The target was a peptidase C39 domain-containing protein from a Chthoniobacterales bacterium, possibly a single domain of the full protein. Its site combined a hydrophobic helical patch with surrounding loops bearing arginines and aromatic residues.

Target sequence: MKDGARPTSALLAPVDALGDEVAALSPSVQRKEAREVAACAVSTSRKLALDYRVSGPALFQNFLVNVGMRERGLCYQWTEDLLAELQKLKLSSVELDWGVARAGTLREHNCVVVKAKKASFEEGLVLDPWRRGGRLFWTQVEDDHYPWRKDESRYARARLARATSARLGSERAMQTANSANGKSRALAGATSR

The starting design was an 82-residue minibinder: DLLDDVDPDEIAEAMASFLEALGEIDFDDDDEDEIEDFLSRMERLLEELMRRGRNGENGGEYREKYREARRLIDRLKRRLRR

In silico complex, binder last:
Amino acid sequence: MKDGARPTSALLAPVDALGDEVAALSPSVQRKEAREVAACAVSTSRKLALDYRVSGPALFQNFLVNVGMRERGLCYQWTEDLLAELQKLKLSSVELDWGVARAGTLREHNCVVVKAKKASFEEGLVLDPWRRGGRLFWTQVEDDHYPWRKDESRYARARLARATSARLGSERAMQTANSANGKSRALAGATSR
Amino acid sequence: DLLDDVDPDEIAEAMASFLEALGEIDFDDDDEDEIEDFLSRMERLLEELMRRGRNGENGGEYREKYREARRLIDRLKRRLRR
Repeated sequence: MKDGARPTSALLAPVDALGDEVAALSPSVQRKEAREVAACAVSTSRKLALDYRVSGPALFQNFLVNVGMRERGLCYQWTEDLLAELQKLKLSSVELDWGVARAGTLREHNCVVVKAKKASFEEGLVLDPWRRGGRLFWTQVEDDHYPWRKDESRYARARLARATSARLGSERAMQTANSANGKSRALAGATSR
Repeated sequence: DLLDDVDPDEIAEAMASFLEALGEIDFDDDDEDEIEDFLSRMERLLEELMRRGRNGENGGEYREKYREARRLIDRLKRRLRR
């Protein structure tokens, strides 16, 4: 464990801190994979904030998307986009899940969970890029104040949607994507259809 | 600027709808800071809508939608502080 660690800024060493926590999930977690997950999650979260044009707290971003002033940035969209990048990694000692809290409400929350292979969802680590507007938040599932539950159907839908559009980026869908997010449900939370 | 090319009346209606839906859920203590920050942002947006909404010569309709959104914000703030 790092003695005398310098937690000067989460922005300066978040990869090291997260990598250590992922590696600590189980003796079976390969340190190389823990570092890859950490680097990918941190950098993707920062990039998404720029891509989504985040300008306020997370619920405000949701409102802006709902009324068409932003194209993307609902909580489930952060989870989709982060999961898509993490799934490009060739991981053999860790697994990824989709976590949902308070499904179907205004306060529905979504995250990626990383866990050691064969571990339970509850033993995993929350990876939440939405809560701090692109500054990745992480904690143990059981330590977070959100009542996380594993959601296999959202995970499967995200995997399927990525496979369907990956090769083309769905150029037509991107060209007309301004309308897809413009009809986001007001406060109904994510619905993937 | 967020308000370029938007109809202030439509945004004010959307604000009221969003705030009404927010009022239908239970908050817990851990969410208070997030909701309060959100409500502050909604207030600032509402003030900007008023400033840009044709410079105060509007009839009663636009101001009525503003008042409704304001009432909902105030109601939600009171819930947070109970």

The binder's first two helices lay against target Leu59, Phe60, Phe63 and Val67, while the acidic stretch joining them met target Arg102 and Arg107. All structures, and all gains, losses and ties in binding, were computed rather than measured.

## Variant 1: M15N

Binder Met15, in the first helix, packed against target Phe63. Carrying M15N, the binder was predicted to bind far worse than the running best, then the starting design. No reliable pose emerged. Asparagine is polar and a poor helix former, probably a bad match for a helical position facing an aromatic ring.

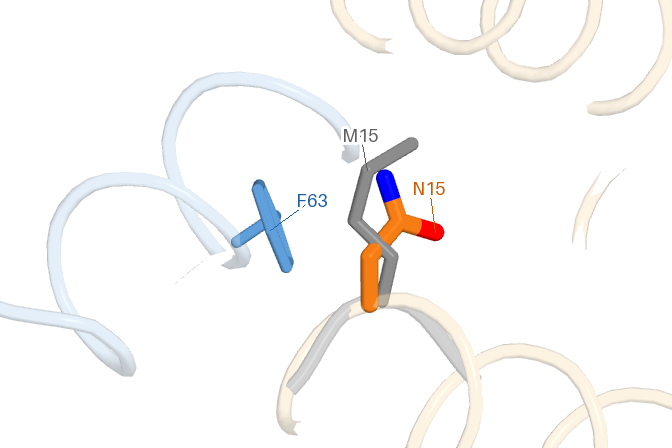
M15N overlaid on the earlier pose near Phe63, with the old side chain gray, the new one orange and target residues blue. The close-ups each come from a single predicted structure, whose polar contacts are dashed; the description keeps to bonds found in a majority of the models.

## Variant 2: M15V

The same methionine beside target Phe63 became valine. Predicted binding after M15V deteriorated sharply. Val15 still touched Phe63, so contacts did not explain the loss. Valine branches at its beta carbon, next to the backbone, which may have strained the helix.

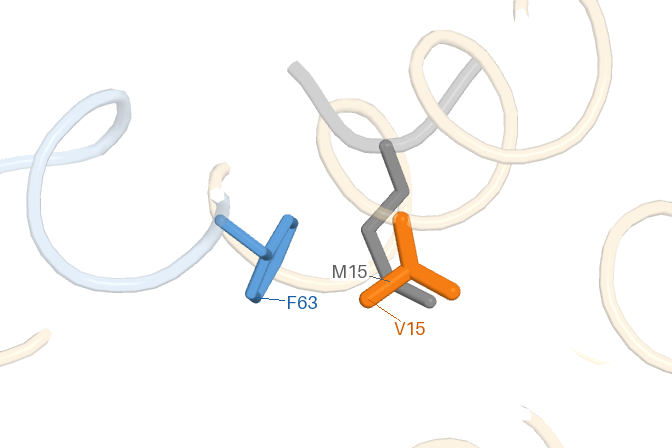
M15V beside target Phe63.

## Variant 3: M42N

Binder Met42, in the second helix, rested on target Phe60 and Phe63. For binding to the target, M42N was computed to be strongly detrimental. The complex could not be modelled with confidence. Burying an amide against these rings would likely cost hydrogen bonds to water without replacing them.

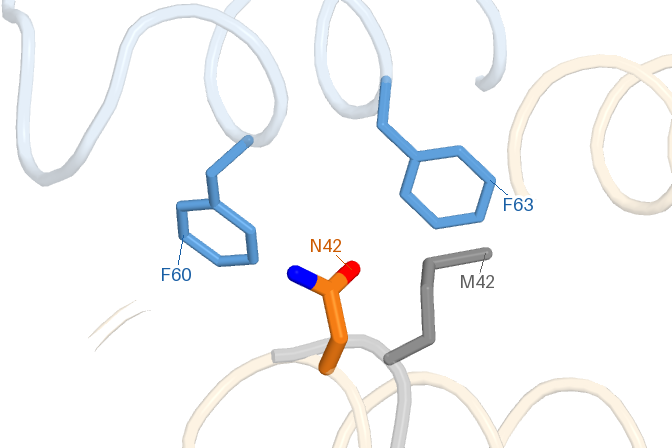
M42N with target Phe60 and Phe63.

## Variant 4: F38W

Binder Phe38, a helical turn earlier, contacted target Leu59 and Phe60. The model suggested that F38W left affinity much lower than before. The binder's placement became uncertain, perhaps because the larger indole ring did not fit where the phenyl ring had.

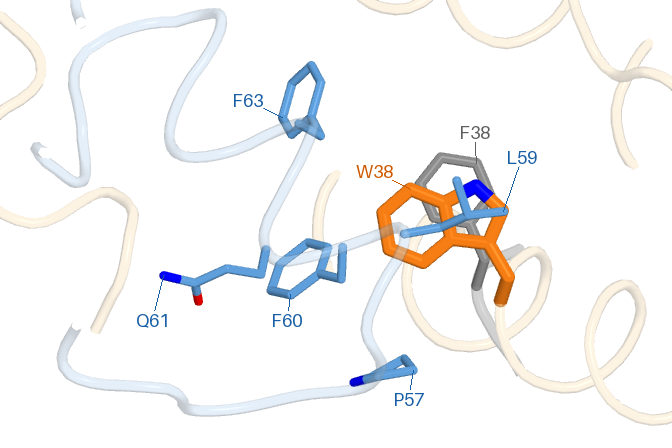
F38W overlaid on the earlier pose, among target Pro57, Leu59, Phe60, Gln61 and Phe63.

## Variant 5: D26A and F27L

In the loop between the helices, binder Asp26 hydrogen-bonded through its backbone to target Arg107, while Phe27 had no lasting target contact. Carrying D26A and F27L, the binder was expected to bind like the running best. Ala26 kept the bond, which needed no particular side chain, and Leu27 stayed out of the interface.

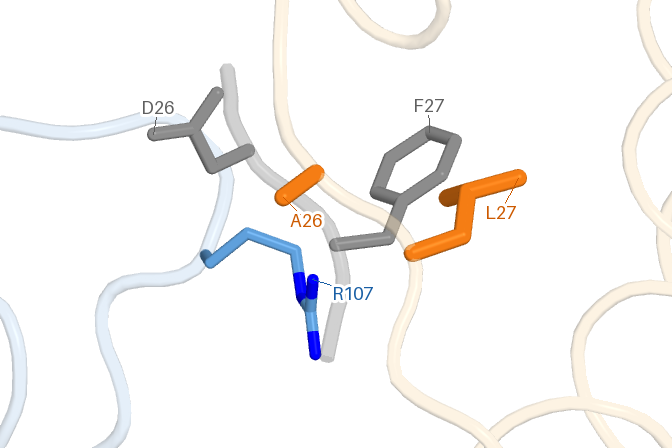
D26A and F27L, shown with target Arg107.

## Variant 6: D28E and E34R

Binder Asp28 formed salt bridges with target Arg102 and Arg107, and binder Glu34 grazed target Arg131 and Tyr146. Modelled binding after D28E and E34R deteriorated greatly, with no dependable pose. The longer glutamate may have disturbed the salt bridges, or Arg34 may have been repelled by Arg131. Neither change was tested alone.

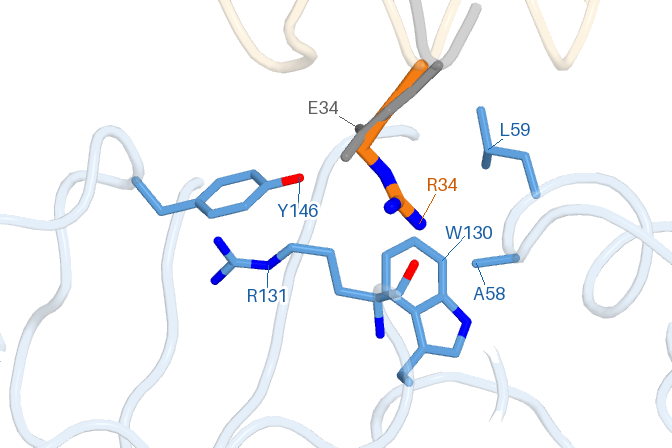
E34R overlaid on the earlier pose, near target Leu59, Trp130, Arg131 and Tyr146.

## Variant 7: I11V and R41A

Binder Ile11, in the first helix, touched target Val67 and Met69. Binder Arg41, in the second, hydrogen-bonded to the backbone of target Ser55 and lay against Pro57 and Phe60. For binding, I11V with R41A was predicted to be beneficial, and this variant became the running best.

Val11 retained only Met69, while Ala41 gave up the hydrogen bond but still met Pro57 and Phe60. Smaller side chains may have let the helices settle more comfortably, though neither change could be credited separately.

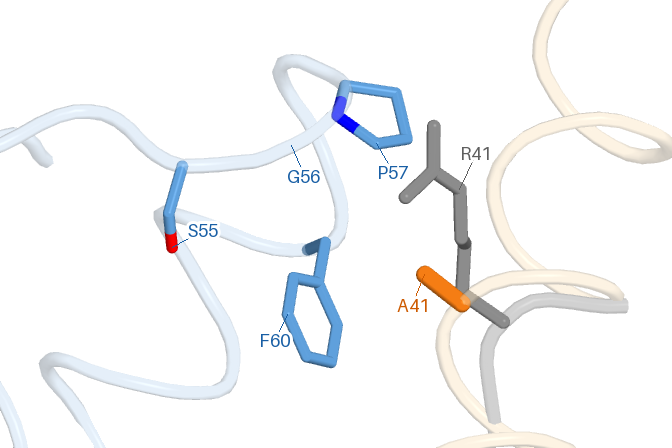
R41A beside target Ser55, Gly56, Pro57 and Phe60.

## Variant 8: A41G

The binder's new Ala41 pressed its methyl group against target Pro57 and Phe60. The model suggested that A41G left affinity far lower than before. No convincing pose was found. Glycine removes that methyl and makes the backbone more flexible, plausibly weakening both the packing and the helix.

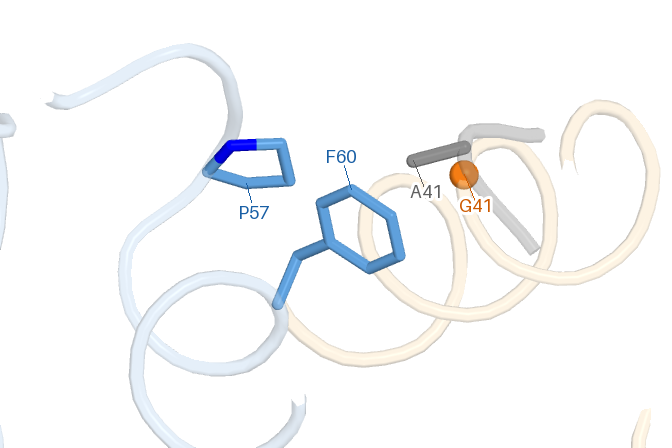
A41G facing target Pro57 and Phe60.

## Variant 9: E10D and D37E

Binder Glu10, in the first helix, had no persistent target contact, and Asp37, in the second, leaned on target Pro57. Carrying E10D and D37E, the binder was predicted to bind about as well as the running best. Asp10 brushed target Val67 and Glu37 kept Pro57, although binder Asp26 lost its bond to Arg107. Both changes preserved charge, which may explain the tolerance.

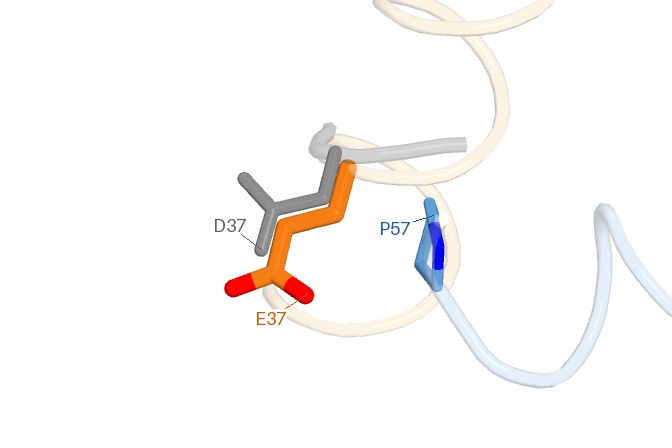
D37E next to target Pro57.

## Variant 10: L2Q and E10I

Binder Leu2, in the opening loop, packed against target Phe60 and Met69, whereas Glu10 lacked a regular partner. Computed binding after L2Q and E10I remained comparable. Gln2 only skimmed target Met69 and Arg70, and Ile10 made no stable contact. Binder Val11 gained target Phe63, possibly offsetting the lost leucine packing.

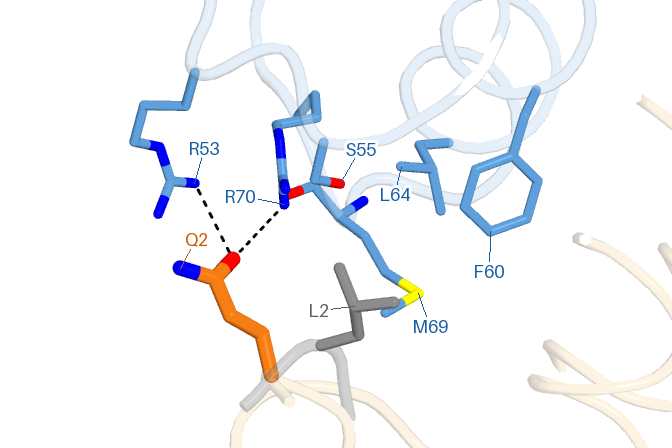
L2Q with nearby target residues, including Phe60, Leu64, Met69 and Arg70.

## Variant 11: D26W

Binder Asp26, whose backbone bonded to target Arg107, became tryptophan. For binding, D26W was predicted to be neutral. The bond persisted with Trp26, as it had with alanine, suggesting that side-chain size and charge mattered little here.

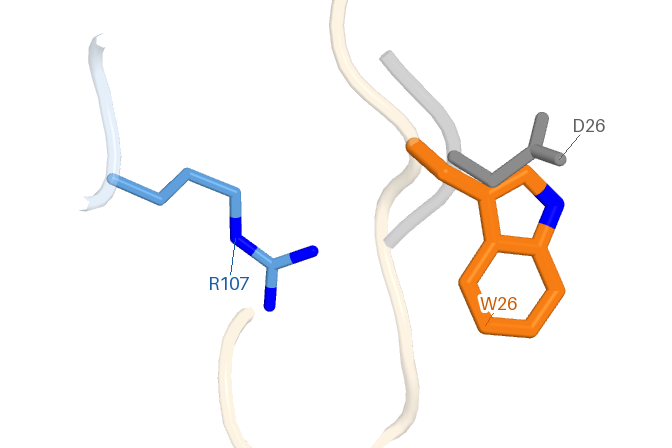
D26W near target Arg107.

## Variant 12: L45I

Binder Leu45, further along the second helix, contacted target Phe60 and Phe63. The model suggested that L45I left affinity lower than before. Ile45 reached only Phe60, and binder Val11 lost target Met69. Moving the branch closer to the backbone probably spoiled the fit despite the unchanged volume.

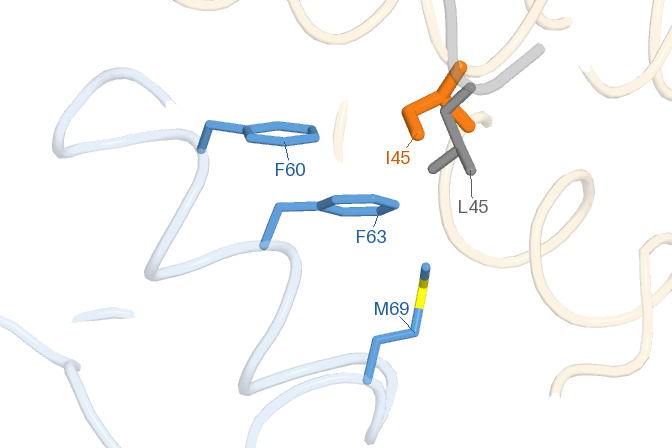
L45I among target Phe60, Phe63 and Met69.

## Variant 13: L45Y

The same leucine on target Phe60 and Phe63 became tyrosine. Carrying L45Y, the binder was expected to bind much like the running best. Tyr45 kept both rings and added target Met69, and binder Phe18 gained target Asn62. However, binder Val11 lost Met69 and binder Met42 lost Phe60, so gains and losses may have cancelled.

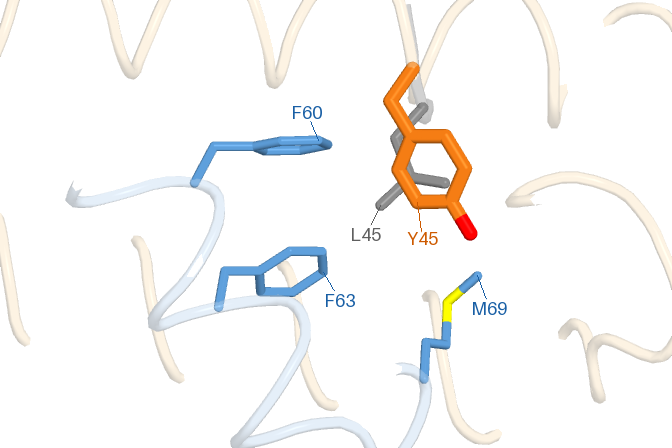
L45Y among target Phe60, Phe63 and Met69.

## Variant 14: E34M

In the running best, binder Glu34 lay against target Leu59, early in the second helix. Predicted binding after E34M improved, making this the new running best. Met34 packed against target Trp130 instead. A flexible, nonpolar side chain likely suited the indole face and was easier to bury than a carboxylate.

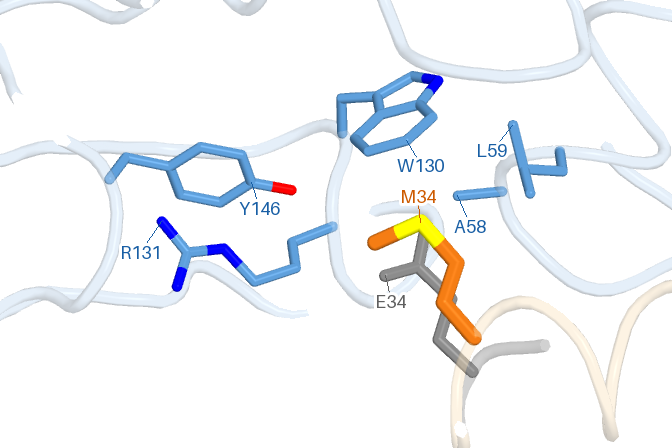
E34M near target Leu59, Trp130, Arg131 and Tyr146.

## Variant 15: D30P

Binder Asp30, at the start of the second helix, touched target His145. For binding, D30P was computed to be neutral. Pro30 preserved the contact. Proline disrupts the middle of a helix but often fits its first turn, which probably applied here.

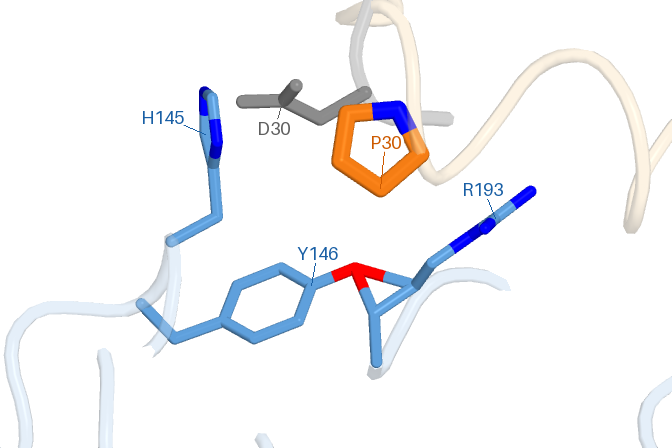
D30P with target His145, Tyr146 and Arg193.

## Variant 16: M15A

Binder Met15, still against target Phe63, became alanine. The model suggested that M15A left affinity about where it was. Ala15 still touched Phe63, while binder Phe18 gained target Asn62 and binder Met42 lost target Phe60. Methionine and alanine both favor helices more than asparagine or valine, so helix preference may have mattered more than bulk, although the earlier changes were made in the starting design.

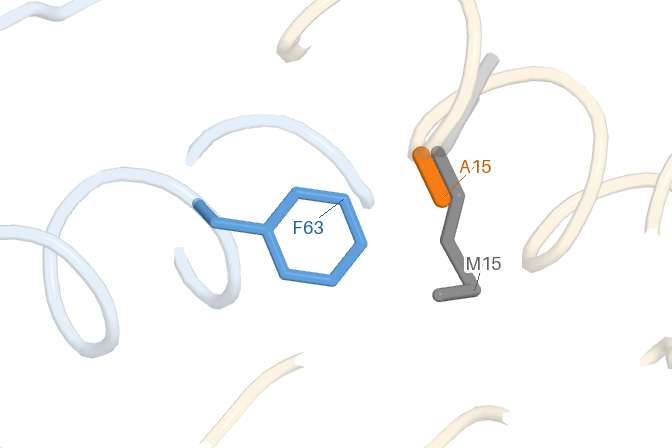
M15A beside target Phe63.

## Variant 17: F38W

Binder Phe38 now contacted target Phe63 as well as Leu59 and Phe60. Carrying F38W, the binder was predicted to bind far worse than the running best. Again no trustworthy pose emerged, suggesting that the changes at nearby positions 34 and 41 had not made room for tryptophan.

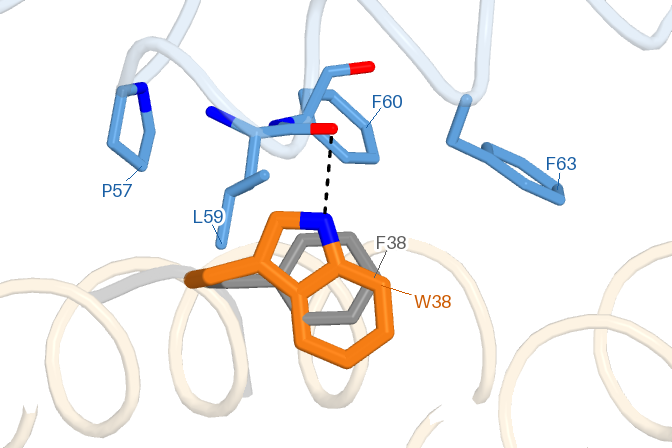
F38W with target Pro57, Leu59, Phe60 and Phe63.

## Variant 18: D30P and L45F

Binder Asp30 touched target His145, and binder Leu45 rested on target Phe60 and Phe63. Modelled binding after D30P and L45F deteriorated. Pro30 kept His145, Phe45 kept both rings and added target Met69, and binder Met34 gained target Arg131. Because D30P alone had been neutral, L45F or the combination was the likely cause. The contacts did not explain why this fared worse than the similar tyrosine had.

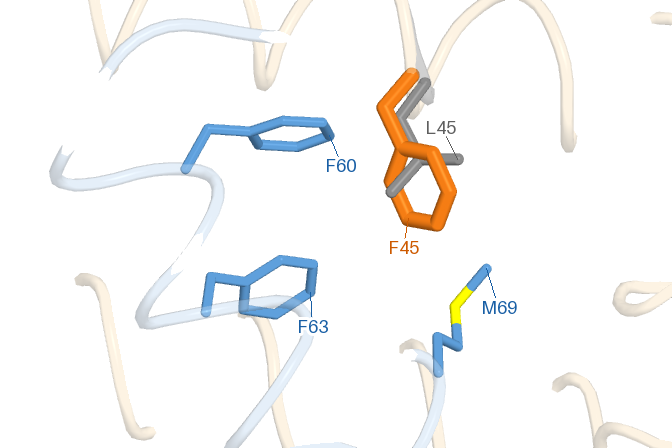
L45F among target Phe60, Phe63 and Met69.

## The final design

The best design overall was variant 14, which carried I11V, R41A and E34M. It was predicted to bind better than the starting design, with a confidently modelled interface.

Final sequence: DLLDDVDPDEVAEAMASFLEALGEIDFDDDDEDMIEDFLSAMERLLEELMRRGRNGENGGEYREKYREARRLIDRLKRRLRR

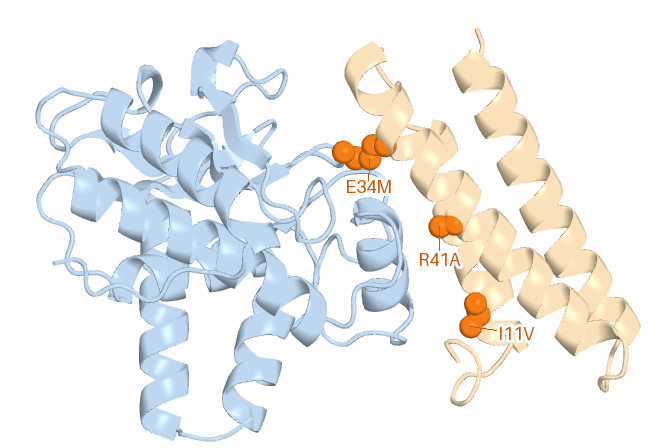
The final complex, with the target pale blue, the binder pale orange and side chains that differ from the start as orange spheres.

The predictions favored closely fitted nonpolar packing around target Leu59, Phe60 and Phe63, supplied by binder Phe38, Met42 and Leu45, alongside Phe18 and a helix-friendly methionine or alanine at position 15. They also favored methionine at binder position 34, against target Trp130, and the pairing of Val11 with Ala41. The best design retained binder Asp28 opposite target Arg102 and Arg107, and Asp31 opposite Arg107, though neither was tested alone. Binder positions 2, 10, 26, 27, 30 and 37 tolerated the changes tried, and tyrosine was acceptable at 45.

The predictions argued against asparagine at binder positions 15 and 42, beta-branched side chains at 15 and 45, tryptophan at 38 and glycine at 41. D28E with E34R and D30P with L45F were also disfavored. Fit and helix compatibility appeared to matter more to this target than added bulk or extra contacts.